Engineer: How does a small protein hold a site that combines an open strand edge, which needs hydrogen-bond partners, with greasy helix faces, which need covering? Here it belongs to an isochorismatase family protein from Clostridioides difficile.

The target is: MSIALILIDIQNDYFKNGKCELFQSEETAENAKKILLFFRKNNLPVIHIQHISTDKTASFFLPNTHGSEINKIVFPLDNEEIIIKHTPDSFFETDLQSILEKKILLI

The starting 67-residue minibinder is: MRRRRRRPRIENVYWLLPDGELRAERGGETVVLYFDEDDDLVERRDDRDARVRLEDADEPLIIIVEF

In silico complex, binder last:
């Protein structure tokens, strides 16, 4: 019962026609979707980490752009947590640690 | 308010690898998780399959997918 899924930086700039397309991003996201569907089917906690750059000279994940939106393959449901980060470290200056403690360690 | 020395990081973490495998290392062994045809989580250690009921685990488990 004490299990969670964390999906990190699965955003449009990492996909085809994005500013920083990754190798096999669609295939990797489809693998992630299989896990995500398992979690949703079992009502298990899902946490989405979304990177938004605060440096306006950054080349991708810019605020208020299609590129920074979470990709449709794993698009969040209303009951799933979304945490915004501004650095590569998902724990730095975010609520991630406290959210994990509440959702997992208390179960 | 007391500062706690408890481990703030969860140690039972599996990562999705590029080949679609969920992998962790525990106790010097590589452990792989996968979903069987019945959507049950199955643990594999040292190429030996064993069904593990994760609800019986003493520690929280995290699966991470990071792009």
């Amino acid at each position: 019962m004490s299990i969670a899924l964390i999906l990190i930086d699965i955003q449009n700039d990492y996909f085809k026609n994005g500013k920083c397309e990754l190798f096999q991003s669609e295939e990797t996201a489809e693998n992630a979707k299989k896990i995500l569907l398992f979690f949703r089917k079992n009502n298990l906690p899902v946490i989405h980490i979304q990177h938004i750059s605060t440096d306006k000279t950054a080349s991708f994940f810019l605020p208020n752009t299609h590129g920074s939106e979470i990709n449709k393959i794993v698009f969040p449901l209303d009951n799933e947590e979304i945490i915004i980060k501004h650095t590569p470290d998902s724990f730095f200056e975010t609520d991630l640690q406290s959210i994990l403690e509440k959702k997992i360690l208390l179960i | 308010m007391r500062r706690r020395r408890r481990r703030p990081r969860i140690e039972n973490v599996y990562w999705l690898l590029p080949d679609g495998e969920l992998r962790a290392e525990r106790g010097g062994e590589t452990v792989v998780l996968y979903f069987d045809e019945d959507d049950d989580l199955v643990e594999r250690r040292d190429d030996r399959d064993a069904r593990v009921r994760l609800e019986d685990a003493d520690e929280p488990l995290i699966i991470i997918v990071e792009f």

Analyst: The binder's last strand pairs with the target's S2 to I8 stretch through backbone hydrogen bonds, while its side chains reach the neighboring helices. Every structure and outcome here is computed, not measured.

Engineer: What's your best estimate of whether L16W in the binder strengthens, weakens or preserves binding?

Analyst: Weakens, by this estimate. L16 rests against the target helix at N31, A32 and I35. W16 holds no lasting contact, the pose shifts, and the binder's W15 takes over that patch. The binder's I63 also loses target I35, and its D39 loses a salt bridge to target K41. The indole may be too bulky for the original arrangement.

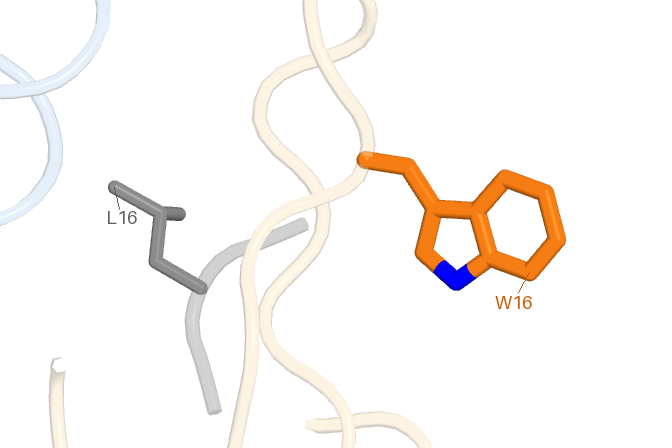
L16W with the old binder laid onto the new pose, old side chain gray and new orange; target residues, blue in these close-ups, are too distant to appear. Here and below, any dashes link polar atoms that lie close in one sampled model; a bond that most other predictions lack is treated as absent in the text.

Engineer: In the model, does D39W tighten or loosen the complex?

Analyst: It loosens the modelled complex. Tryptophan gives up the salt bridge with target K41 to touch F38, N42 and L44 and hydrogen-bond to N42. The binder's I63 again loses target I35, so the new contacts may come at the expense of central packing.

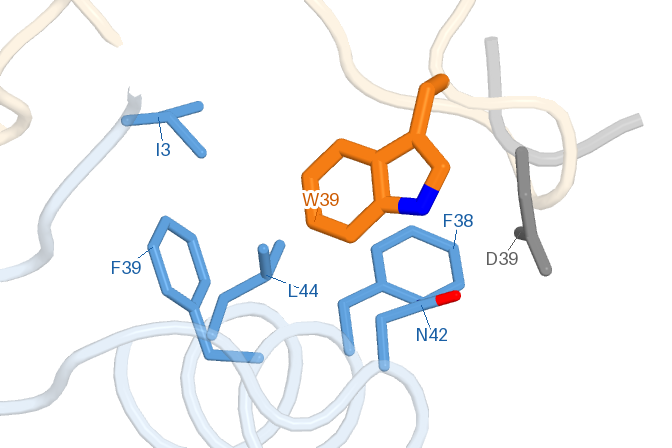
D39W near target F38, N42 and L44, with the old binder laid onto the new pose.

Engineer: Does I63A improve predicted binding?

Analyst: No, it makes predicted binding worse. Alanine keeps the backbone hydrogen bonds to target A4 and I6 but loses isoleucine's contacts with L5, I35 and F39, probably leaving a hollow between strand and helix. The salt bridge to target K41 goes too.

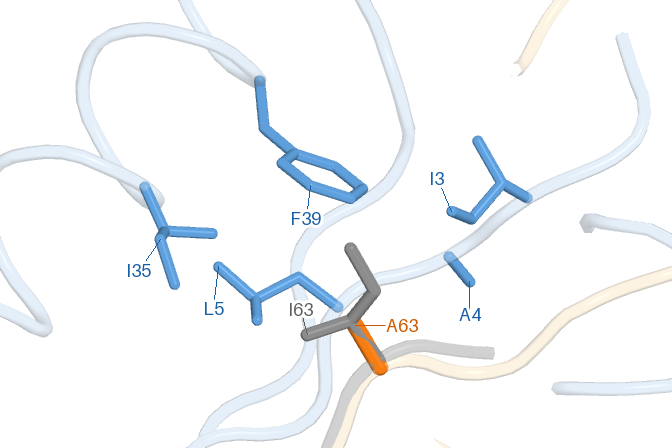
I63A among target I3, A4, L5, I35 and F39.

Engineer: What's the likely effect of D39E?

Analyst: Likely no real change. Glutamate is longer but keeps the negative charge and the salt bridge to target K41. The starting sequence remains the working design.

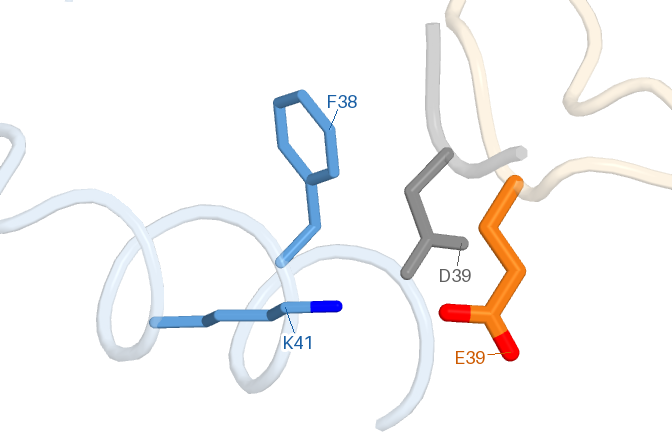
D39E beside target F38 and K41.

Engineer: After L61S, does the binder hold the target more or less avidly?

Analyst: More avidly, the prediction suggests. Like leucine, serine touches target I3 and makes backbone hydrogen bonds to S2 and A4. Elsewhere, binder I10 picks up target L100, and binder F35 and L41 pick up K34 and F38, while the K41 salt bridge disappears. A smaller side chain may let the binder settle differently, though the contacts give no clear cause. L61S enters the working design.

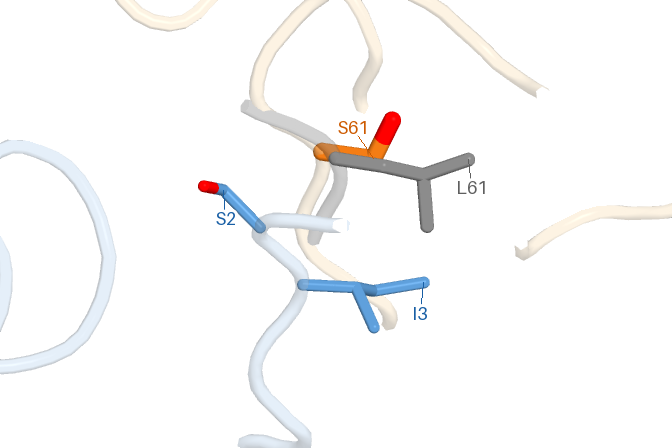
L61S beside target S2 and I3.

Engineer: By your estimate, does L16W/P60I strengthen, weaken or preserve binding?

Analyst: Weakens it greatly, by this estimate. Position 16 trades target A32 for T28 and I35 while keeping N31, and position 60 moves from L105 to I104. Binder I10 loses target L100 and I104, and binder E66 approaches target D9, a like charge. Tryptophan at 16 is already unfavorable alone in the starting design, but the two mutations' shares can't be separated here.

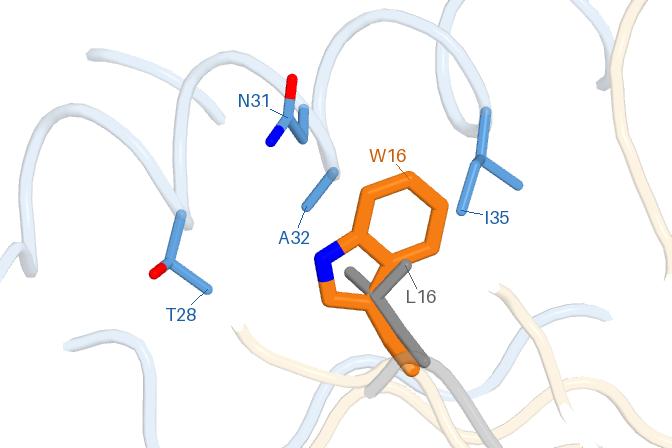
L16W near target T28, N31, A32 and I35.

Engineer: Does D58S tighten or loosen the modelled complex?

Analyst: Neither; the model rates it about the same. Neither aspartate nor serine stays in touch with the target from this loop, which may be why removing the charge matters little.

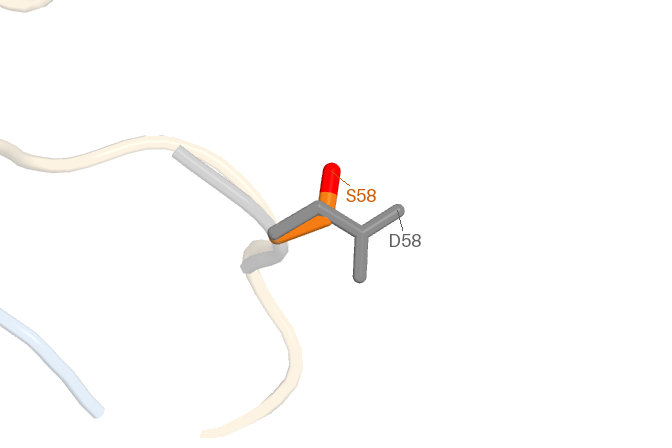
D58S, with no target residue near enough to draw.

Engineer: Is E55F expected to improve binding?

Analyst: No, it's expected to make binding worse. Glutamate touches only target M1, and phenylalanine adds F38, N42 and L44. An aromatic ring seems a reasonable partner for that largely nonpolar patch, so the contacts don't explain the loss. Touching more residues needn't mean a better fit.

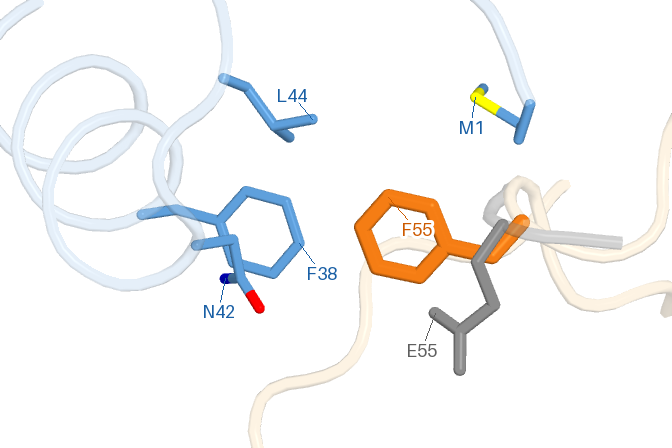
E55F near target M1, F38, N42 and L44.

Engineer: What's R7M/I62Y likely to do?

Analyst: Likely nothing much to binding. Position 7 leaves target E101 for S90, F91 and L96, and position 62 leaves I6 for A4, L100 and I104. Meanwhile binder I10 loses L100 and I104, so tyrosine may simply replace another side chain on that helix. The working design still carries only L61S.

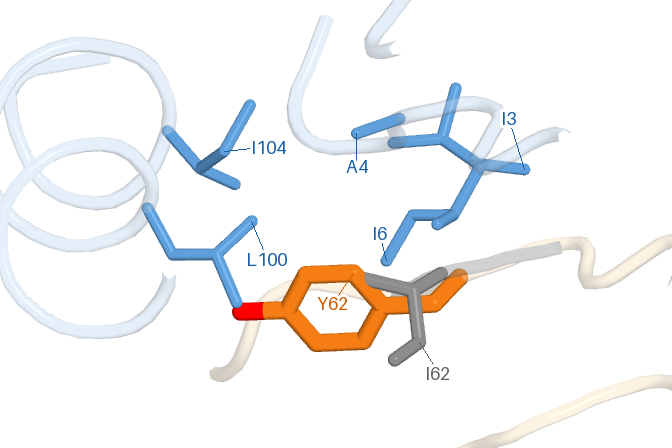
I62Y among target I3, A4, I6, L100 and I104.

Engineer: With V65F, is the target bound more or less avidly?

Analyst: Less avidly, going by the model. Valine sits against target L7 and A32. Phenylalanine keeps A32 and the backbone bonds to I6 and I8, but trades L7 for I10 and T28. The binder's terminal F67 loses its backbone bond to target I8, and its E66 nears target D9. The ring seems to disturb the end of the paired strand.

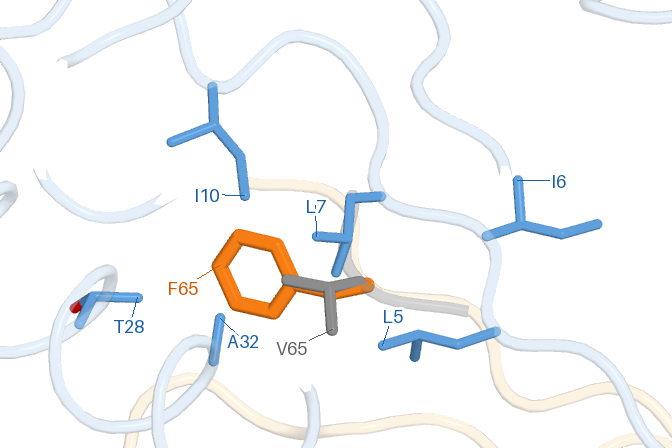
V65F among target L5, I6, L7, I10, T28 and A32.

Engineer: Would you estimate that V65I strengthens, weakens or preserves binding?

Analyst: Weakens it greatly, by this estimate. Isoleucine keeps valine's contacts and adds target L5 and I35. However, binder E66 again approaches target D9, and binder I10 loses L100. With both larger residues faring worse, I infer a tight space, though the contacts don't explain why one extra carbon costs more than a ring.

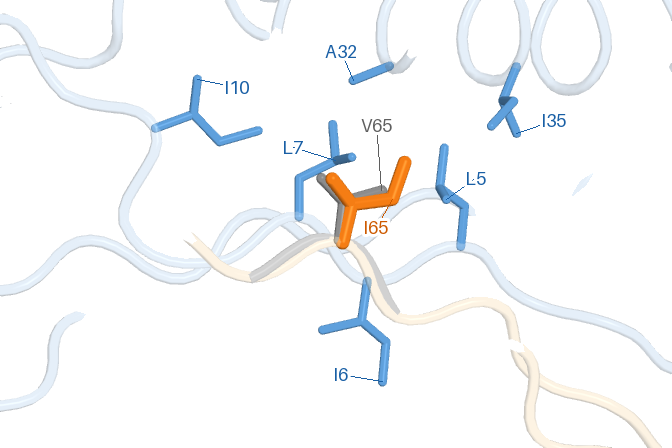
V65I among target L5, I6, L7, I10, A32 and I35.

Engineer: In the model, does R3F/E55L tighten or loosen the complex?

Analyst: It tightens the modelled complex. Position 3 has no persistent target contact with either residue. Position 55 leaves target M1 for F38, N42 and L44. Phenylalanine reaches these too and fares worse, so leucine's smaller, nonaromatic shape may fit better. Neither mutation is tested alone, however, and R3F could contribute indirectly. Both join L61S in the working design.

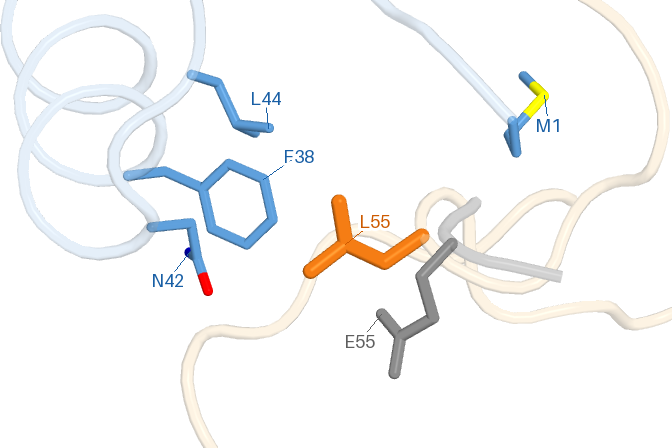
E55L near target M1, F38, N42 and L44.

Engineer: Does I63V improve predicted binding?

Analyst: No, predicted binding gets worse. In the working design, I63 reaches target I3, L5, I35 and F39. Valine keeps the backbone bonds, L5 and F39, but loses I3 and I35. Being one carbon shorter, it probably underfills this hydrophobic pocket.

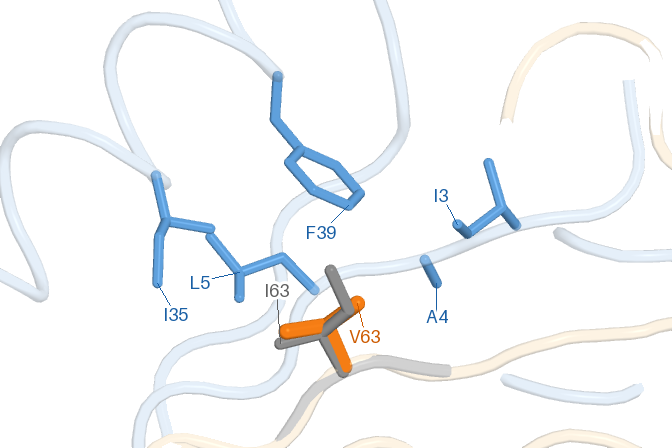
I63V among target I3, A4, L5, I35 and F39.

Engineer: What's the likely effect of L17Q/I64V?

Analyst: Likely no real change. Position 17 stays clear of the target either way. I64 only grazes target I6 and I8, whereas valine rests on I8, and binder L55 loses target L44. Neither mutated position seems to bear much load, and the working design stays as it is.

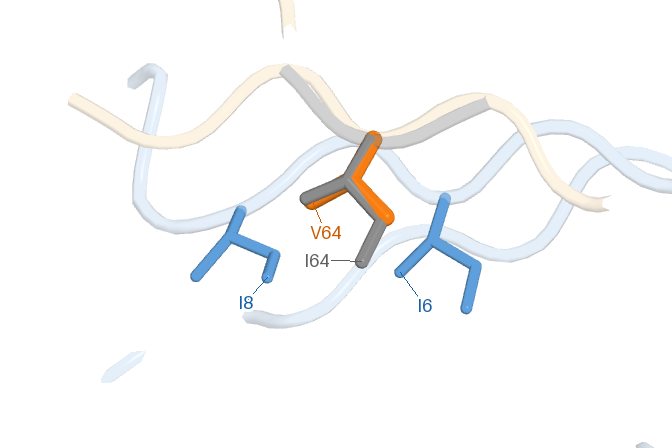
I64V beside target I6 and I8.

Engineer: With I63A on the current working design, is binding more or less avid?

Analyst: Far less avid, the model suggests. Isoleucine supplies backbone bonds to target A4 and I6 plus contacts with I3, L5, I35 and F39. With alanine, the binder can't be placed reliably, so its contacts are unknown. The loss agrees with the other shortenings here and suggests this side chain is an anchor.

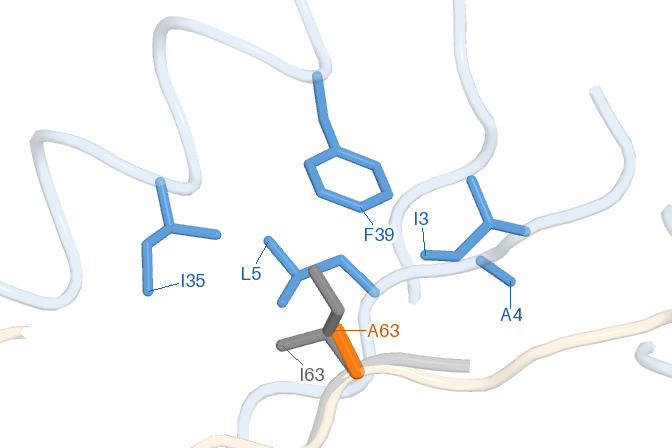
I63A with target I3, A4, L5, I35 and F39.

Engineer: What's your estimate for I62V: does it strengthen, weaken or preserve binding?

Analyst: Preserves it, by this estimate. I62 merely brushes target A4, I6, L100 and I104, and valine settles against I6. It points to the opposite face of the strand from I63, where size seems to matter less.

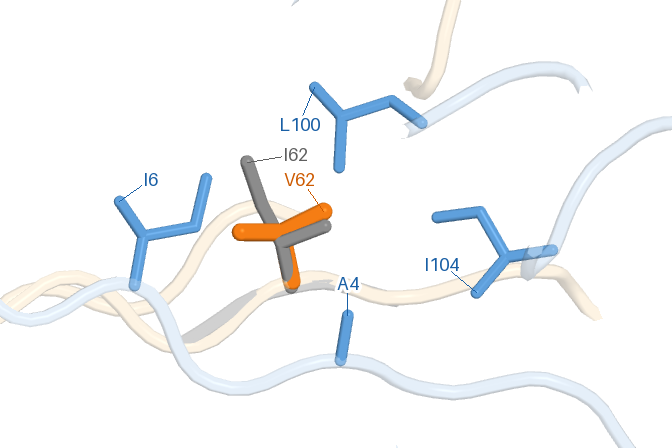
I62V near target A4, I6, L100 and I104.

Engineer: Which design comes out best overall?

Analyst: The one carrying R3F/E55L/L61S, which is predicted to bind far better than the start, with a confidently modelled interface.

Its sequence is: MRFRRRRPRIENVYWLLPDGELRAERGGETVVLYFDEDDDLVERRDDRDARVRLLDADEPSIIIVEF

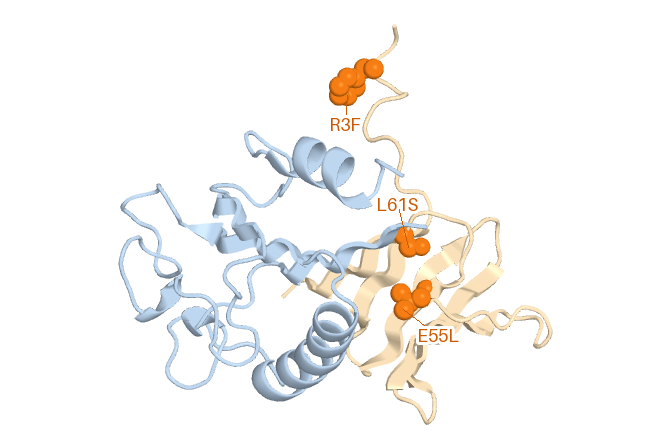
The final complex, target pale blue and binder pale orange, with side chains that differ from the start as orange spheres.

Engineer: So what does this target want from a binder?

Analyst: The predictions favor a strand whose backbone, at binder positions 61, 63, 65 and 67, pairs with target S2, A4, I6 and I8. They favor closely sized hydrophobic side chains along it: isoleucine at 63, against target I3, L5, I35 and F39, and valine at 65, against L7 and A32. Binder F67 covers a broad patch including target Y14, F15 and L22, though it is never varied.

At 61, small polar serine is favored over leucine. Binder L16, L22 and F35 cover the helix around target I35, and leucine at 55 meets target F38 and L44, with its benefit seen only alongside R3F. Positions 17, 58, 62 and 64 appear tolerant of the changes tried, and the salt bridge to target K41 looks dispensable.

The predictions argue against shrinking 63, enlarging 65, or placing tryptophan at 16 or 39 or phenylalanine at 55. Binder E66 drawing close to target D9 is also a warning sign. Throughout, they favor a side chain that fits its space over one that simply touches more.